Design review of an antibody Fv against the GlcA/glcB antiterminator PRD domain

The target was the PRD domain of the GlcA/glcB genes antiterminator from Staphylococcus carnosus: EVRLTNEIINKSILIMEHDLKYKIDTNSIQYQRFIRHIQFLIRRLQKGEIIQVNDEFGNMLKAHYPLCYNIAVKIIKMMQQHLDVEVYEAELIYLTLHINHFTQQNEKN

The starting Fv was: VH: QVQLVQSGAEVKKPGASVKVSCKGSGYTFTDLYIHWVRQAPGQRLEWIGEINPKDGTTKYNQKFKGRVTLTVDISASTAYMELSSLRSEDTAVYYCARNFLVIHLAIWGQGTLVTVSS VL: DVVMTQSPLSLPVTPGEPASISCRSSQSFGDYPGEYKFNWYLQKPGQSPQLLIYGIDMQYSGVPDRFSGSGSGTDFTLKISRVEAEDVGVYYCMQSLQTPITFGQGTKVEIK

Computed backbone of the complex, before any changes:
Amino acid sequence: EVRLTNEIINKSILIMEHDLKYKIDTNSIQYQRFIRHIQFLIRRLQKGEIIQVNDEFGNMLKAHYPLCYNIAVKIIKMMQQHLDVEVYEAELIYLTLHINHFTQQNEKN
Amino acid sequence: QVQLVQSGAEVKKPGASVKVSCKGSGYTFTDLYIHWVRQAPGQRLEWIGEINPKDGTTKYNQKFKGRVTLTVDISASTAYMELSSLRSEDTAVYYCARNFLVIHLAIWGQGTLVTVSS
Amino acid sequence: DVVMTQSPLSLPVTPGEPASISCRSSQSFGDYPGEYKFNWYLQKPGQSPQLLIYGIDMQYSGVPDRFSGSGSGTDFTLKISRVEAEDVGVYYCMQSLQTPITFGQGTKVEIK
Repeated sequence: EVRLTNEIINKSILIMEHDLKYKIDTNSIQYQRFIRHIQFLIRRLQKGEIIQVNDEFGNMLKAHYPLCYNIAVKIIKMMQQHLDVEVYEAELIYLTLHINHFTQQNEKN
Repeated sequence: QVQLVQSGAEVKKPGASVKVSCKGSGYTFTDLYIHWVRQAPGQRLEWIGEINPKDGTTKYNQKFKGRVTLTVDISASTAYMELSSLRSEDTAVYYCARNFLVIHLAIWGQGTLVTVSS
Repeated sequence: DVVMTQSPLSLPVTPGEPASISCRSSQSFGDYPGEYKFNWYLQKPGQSPQLLIYGIDMQYSGVPDRFSGSGSGTDFTLKISRVEAEDVGVYYCMQSLQTPITFGQGTKVEIK
């Protein structure tokens, strides 16, 4: 479980660094919060816990956060492969918002 | 542009009812929950309830114990809040607000002053 | 009901000075997804509330960088690094962990 969680975290960071085109500072507060988010997401998926949201959010996410949305989709697909679980739309929404927050802390003028 | 535009101010007597409207524009009306919140003079914000425009499902703050009814008219992209058996303590500004994705109460209407006086 | 308690309730500031507002909840938000259920709002004089911070520390669209949020569990803080004249108004914390959604008492920020 710890090895699998660490593997998912490392692959998530690689996906982010590749698509965002910069190195992530693993000492940052943003990194620590992102890691904590991934850890709780994995735990929830393994327990089969479901978060319900309005199912029309996908179009709003793509329109408002296209880069962050695409990153979140890649991470979710990678998680589904490693955990052999179904991931519900709510998890994609929260992950996209979290990635967007992370990118805003690193934006320039 | 996303907007929530509310109906104008109302003056009512105790025991009457009031129906406030909230017209949404600039988004697909059925996608997002509409909430109602009021603020009596000098008081904190107080949540009244929410409605899912897609299916009409509601939740109410029990404080209002059947005096409030939330409805929608999808064809008019308009939500309604009706408060009955009005009392002087119901004098407040009434707001509609909607979520943005999972972010609760992100976008707010301009408010509707309802004054209840004898 | 979840009780949200703010302090201070009145906060006079000089422009350019920092400001800090605390909010305590009667119930823990936990981590994900509970942490996304905590927001900060500003109600400027004569205006509707506007969302400043969602999910404890995430600036909503168009919110200046001088606004930052922090906290966990039951204790949360909103900071304004350098107060500007347009920041006057009443600040509210809010929980949406469970219905009814509840707000803090408000913190009135004004120029002294």

The site was largely helical. The heavy chain (HC) covered a hydrophobic patch around target F57, M60, L61 and I93. The light chain (LC) met a surface of arginines and rings, including target R33, R36, H37, F40, R44, H98 and H101. Binder residues carry HC or LC, and numbering is sequential along each chain. All structures and binding outcomes here were computer predictions, not measurements. The starting Fv served as the reference until a candidate improved on it.

Candidate 1 combined HC L101F with LC D31Y. The CDR-H3 leucine had touched target F57, M60 and L61, while the CDR-L1 aspartate had formed a salt bridge with target R36 and rested against F40. Predicted binding was essentially unchanged, and the reference stayed. HC F101 additionally reached target H64, and LC Y31 lay against target R36 and F40. Losses nearby, including the salt bridge from LC E35 to target R36, may have offset the added packing.

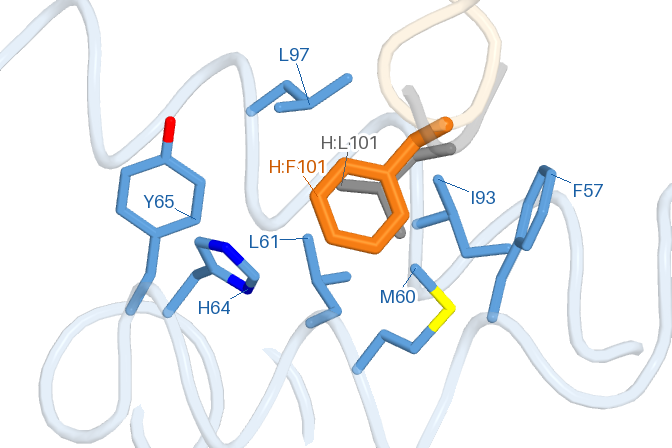
HC L101F beside target F57, M60, L61 and H64, with the old side chain gray, the new one orange and target residues blue. These views use one predicted model apiece and draw its polar contacts as dashes; the text goes by what most predictions agree on, which may be fewer bonds.

Candidate 2 was HC N52S/L101F, changing a CDR-H2 asparagine with no steady target contact and the same leucine on the hydrophobic patch. Predicted affinity fell sharply. The Fv could not be placed reliably, so no contacts explained the loss.

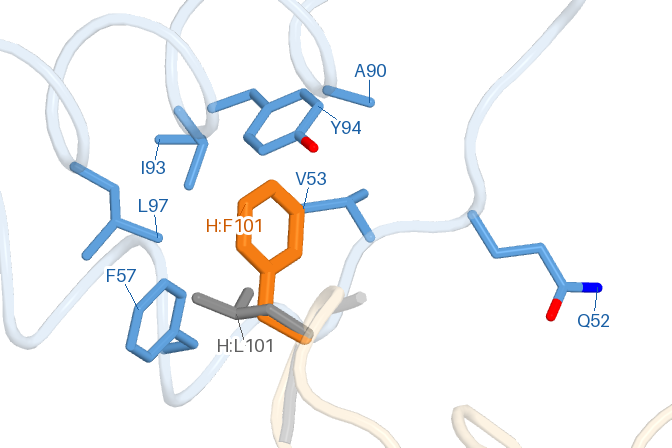
HC L101F near target F57, I93 and Y94, with the old binder overlaid on the new pose.

In candidate 3, HC L32F/D55K replaced a CDR-H1 leucine touching target F57 and M60 and a CDR-H2 aspartate with no lasting contact. Predicted binding was far weaker. The pose was uncertain, and neither edit could be singled out.

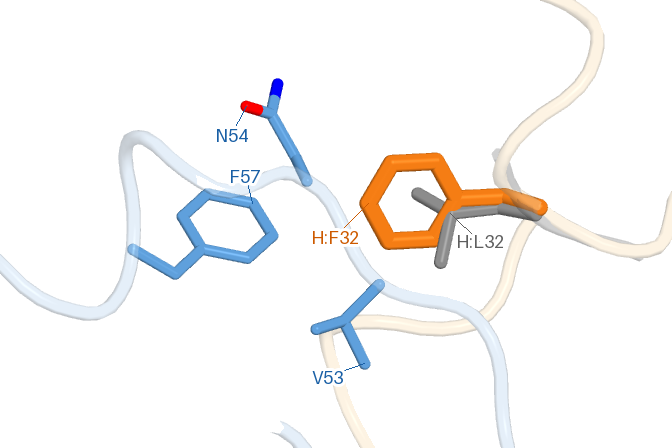
HC L32F near target V53, N54 and F57, with the old binder overlaid on the new pose.

Candidate 4 paired HC D55K with LC D31Y. Of the two aspartates, only the LC one had engaged the target, at R36 and F40. The modelled interface improved, and this became the reference. HC K55 made no steady contact, LC Y31 packed against target R36 and F40, and LC Y36 gained a hydrogen bond to the backbone of target Y94. A ring can lie along both arginine and phenylalanine, which may have compensated for the lost salt bridges to target R36. However, the same tyrosine had brought no net gain in candidate 1, so credit belonged to the pair.

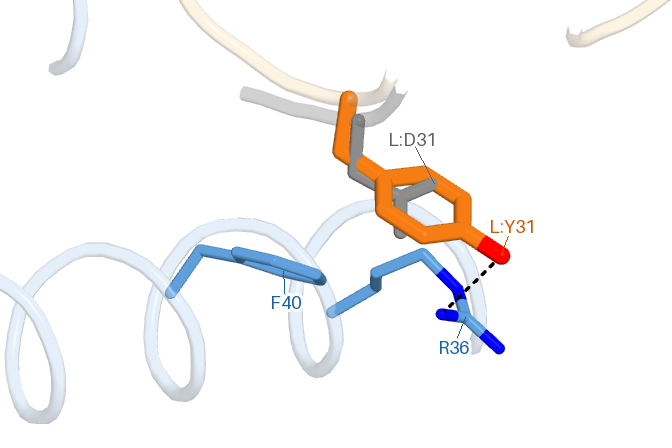
LC D31Y beside target R36 and F40.

Candidate 5, HC L32F/L101F, enlarged two leucines that both touched target F57 and M60. The pair was predicted to impair binding. HC F32 lost steady contact, HC F101 settled against target M60, L61, Y65 and L97, and neighbouring HC F100 came away from target M60, H64 and Y65. The added rings may have crowded the loops sharing this patch.

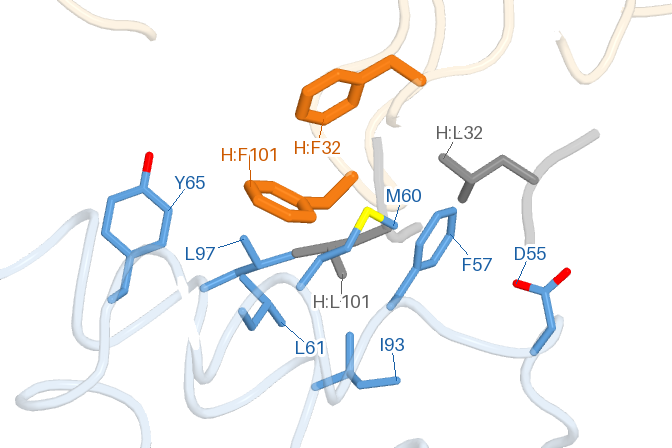
HC L32F/L101F with target F57, M60, L61, Y65 and L97.

Candidate 6 introduced HC L32H/V102H, where the leucine had met target F57 and M60 and the valine target I93 and Y94. The modelled interface deteriorated badly, leaving no dependable pose. Polar histidines were plausibly poor partners for this hydrophobic surface.

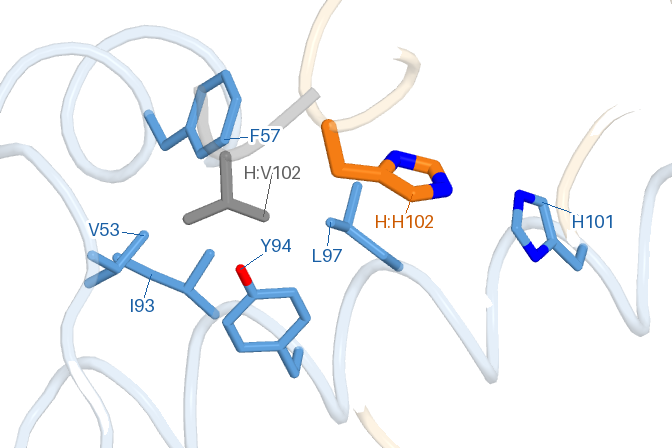
HC V102H near target F57, I93, Y94 and L97.

Candidate 7 carried LC E35Q/Y54T. The glutamate had formed a salt bridge with target R33, and the framework tyrosine had only grazed target L97. A large drop in predicted affinity followed. With no trustworthy pose, lost charge pairing and weaker loop support remained only possible causes.

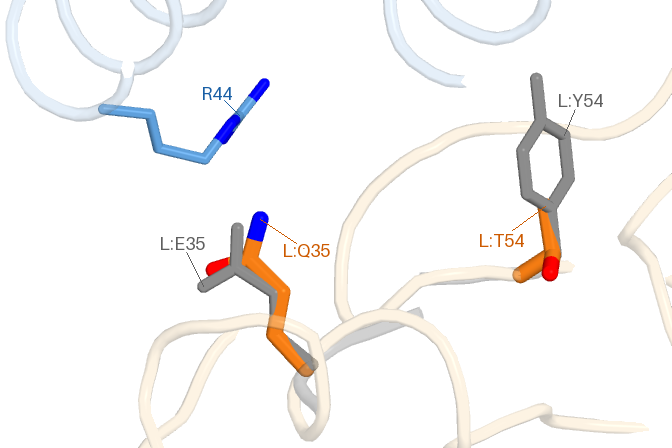
LC E35Q/Y54T and target R44, with the old binder overlaid on the new pose.

Candidate 8 joined HC N52S, at a position without steady contact, to LC M58N, whose CDR-L2 methionine had lain against target H98 and H101. Predicted binding was much weaker, and the placement was unresolved. A short amide may have failed to replace the methionine's packing, although HC N52S could also have contributed.

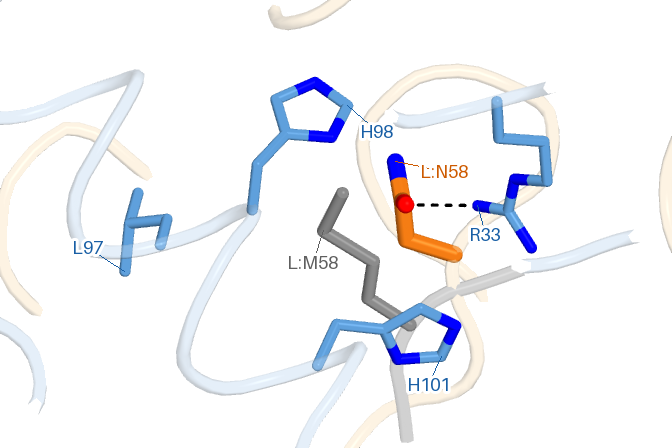
LC M58N near target L97, H98 and H101.

Candidate 9 combined HC L101F with LC D57Y. The leucine had contacted target F57 and M60, and the CDR-L2 aspartate had made a salt bridge with target R33. Predicted affinity rose substantially, making this the reference. HC F101 covered target F57, M60, L61 and H64, while LC Y57 spanned target R33 and H101. Broader aromatic packing apparently outweighed the loss of salt bridges from LC D57 and LC E35 to target R33. Given its earlier showings, any benefit of HC L101F seemed to depend on the accompanying residues.

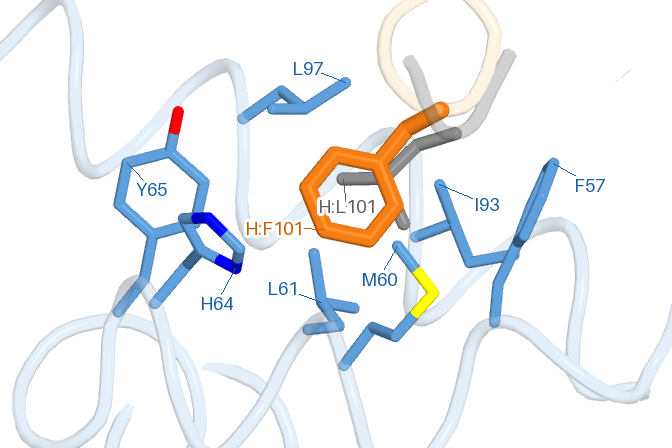
HC L101F among target F57, M60, L61 and H64.

Candidate 10 made HC L32F, at the leucine touching target F57 and M60, and LC T99L, at a CDR-L3 threonine with no regular contact. These edits were expected to reduce affinity. HC F32 kept only target M60, and LC L99 found no partner. Packing was also lost at HC F100, HC V102 and LC Y57, suggesting a wider disturbance of the fit.

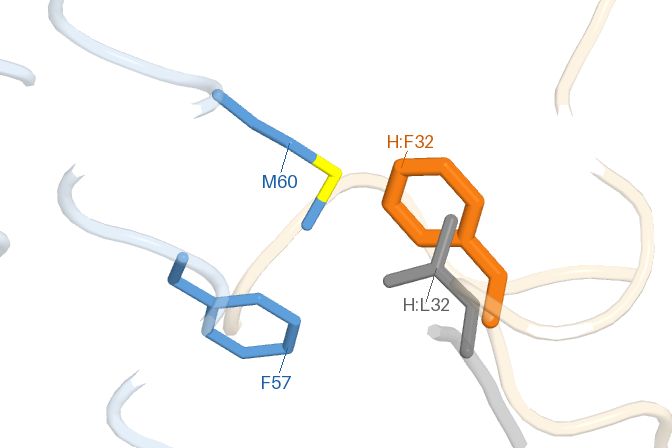
HC L32F beside target F57 and M60.

Candidate 11 paired HC V102L with LC Y32Q. The valine had touched target I93 and Y94. The tyrosine had nestled among target H37, F40, R44 and Y94, hydrogen bonding to R44 and E91. The modelled interface deteriorated. HC L102 added target F57 and A90, while LC Q32 hydrogen bonded to target H37 and R44 but lost Y94 and E91. Removing the ring may have cost more than the new contacts returned.

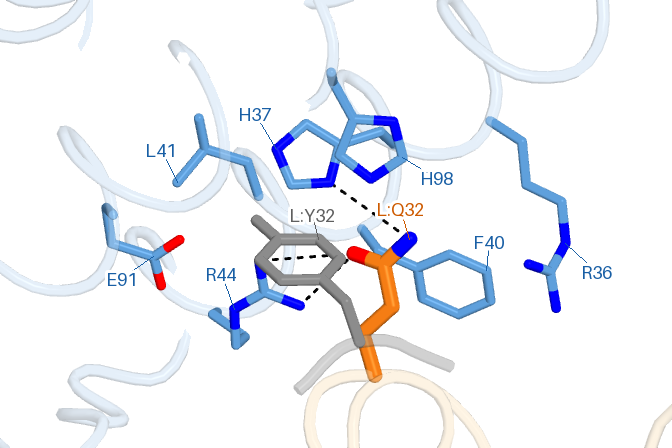
LC Y32Q among target H37, F40, R44 and E91.

Candidate 12, LC Y32F/Y57Q, changed that same tyrosine and the one spanning target R33 and H101. Predicted affinity fell steeply. LC F32 touched target R44, I51 and Y94 but made no hydrogen bonds, and LC Q57 held target R33 without reaching H101. The missing hydroxyl, the missing ring or both could have been responsible.

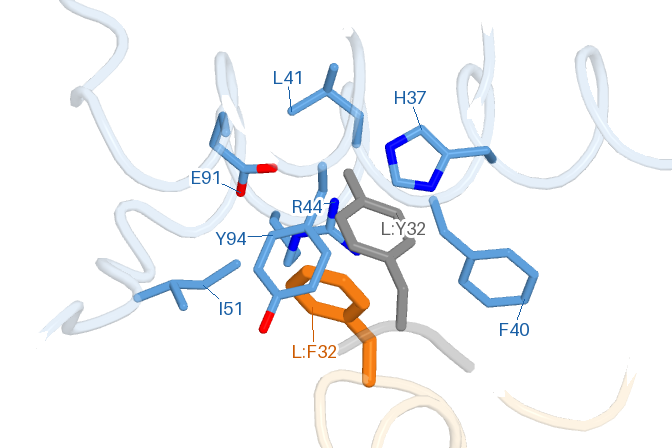
LC Y32F among target R44, I51, E91 and Y94.

In candidate 13, HC L32F accompanied LC Y57L. The old side chains had met target F57 and M60, and target R33 and H101, respectively. The combination was predicted to impair binding severely. No reliable pose emerged to show why.

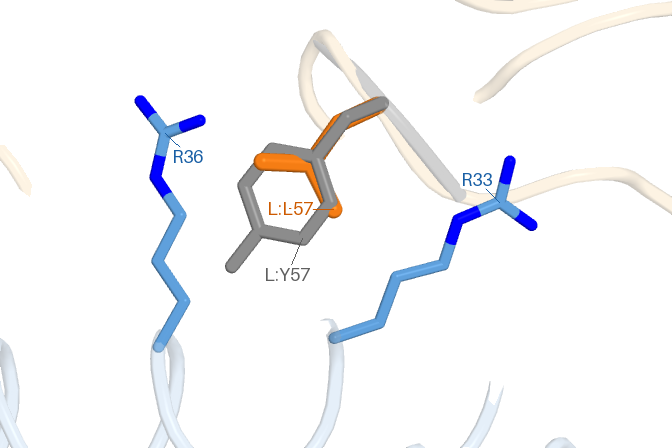
LC Y57L near target R33 and R36, with the old binder overlaid on the new pose.

Candidate 14 was HC Y33N/H104Q, in CDR-H1 and CDR-H3, where neither residue had steadily touched the target. Predicted binding was stronger, and the candidate became the reference. The new residues made no steady contact either, so contacts did not explain the gain. An indirect effect on loop shape was possible.

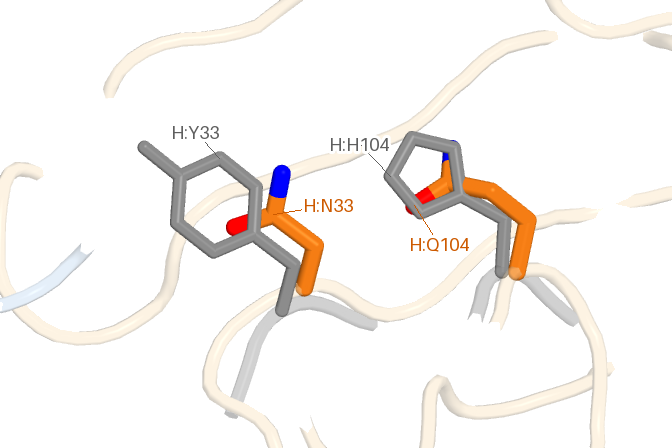
HC Y33N/H104Q, with no target residue close enough to be drawn.

Candidate 15 combined HC V102Y with LC Y31L. The valine had sat against target F57, I93 and Y94, and the tyrosine against target R36 and F40. The modelled interface deteriorated greatly, and the Fv had no settled placement. Excess bulk at HC 102 or loss of the flat ring at LC 31 were plausible causes.

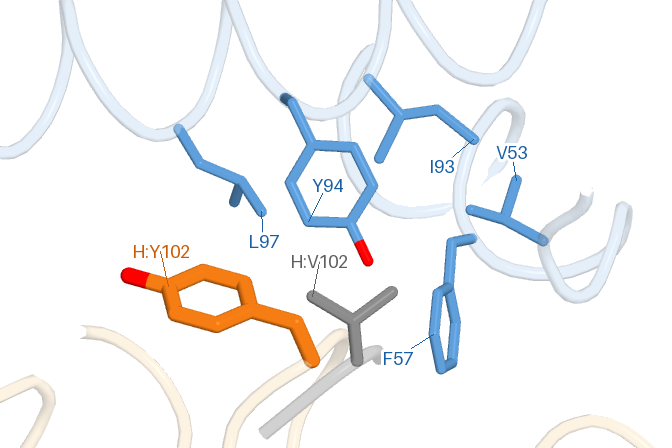
HC V102Y near target F57, I93 and Y94.

Candidate 16, LC Y31D/M58N, restored aspartate where tyrosine had touched target R36 and F40, and replaced the methionine on target H98 and H101. Predicted binding was far weaker. LC D31 touched only target F40, without regaining its salt bridge. LC N58 hydrogen bonded to target H101 but left H98, and LC Q59 lost its hydrogen bond to target Q105. The short polar side chains probably covered this surface less well.

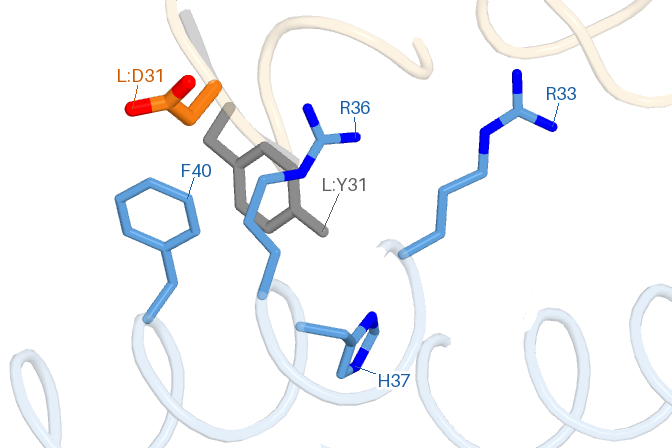
LC Y31D near target R33, R36, H37 and F40.

The best design overall was candidate 14, carrying HC Y33N/D55K/L101F/H104Q and LC D31Y/D57Y. Its interface was modelled with confidence, and its predicted binding was far stronger than that of the starting Fv. Its sequence was: VH: QVQLVQSGAEVKKPGASVKVSCKGSGYTFTDLNIHWVRQAPGQRLEWIGEINPKKGTTKYNQKFKGRVTLTVDISASTAYMELSSLRSEDTAVYYCARNFFVIQLAIWGQGTLVTVSS VL: DVVMTQSPLSLPVTPGEPASISCRSSQSFGYYPGEYKFNWYLQKPGQSPQLLIYGIYMQYSGVPDRFSGSGSGTDFTLKISRVEAEDVGVYYCMQSLQTPITFGQGTKVEIK

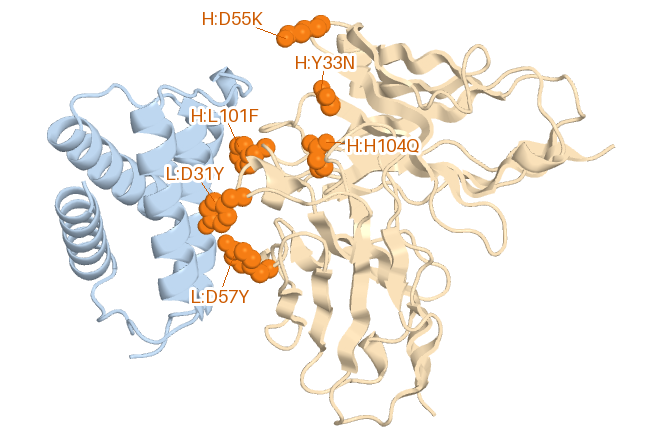
The final complex, with the target pale blue, the binder pale orange and side chains that differ from the start as orange spheres.

On the hydrophobic patch, the predictions favored HC F101 across target F57, M60, L61 and H64, flanked by HC F100 on target H64 and compact HC V102 on target F57, I93 and Y94. On the arginine-rich side they favored tyrosines: LC Y31 on target R36 and F40, LC Y57 on target R33 and H101, and LC Y32 combining ring packing with hydrogen bonds to target H37, R44 and E91. LC Y36 packed against target Y94 and L97, and flexible, nonpolar LC M58 against target H98 and H101. Salt bridges joined HC K54 to target E56 and LC E35 to target R36, while LC Q59 hydrogen bonded to target Q105.

The predictions went against candidates that put a ring at HC 32, enlarged HC V102, replaced the tyrosines at LC 31, 32 or 57, or carried HC N52S, LC M58N or LC E35Q/Y54T. They favored designs with HC N33, HC K55 and HC Q104, although none steadily touched the target in the best design. Because every candidate changed two residues, these preferences for individual positions remained inferences.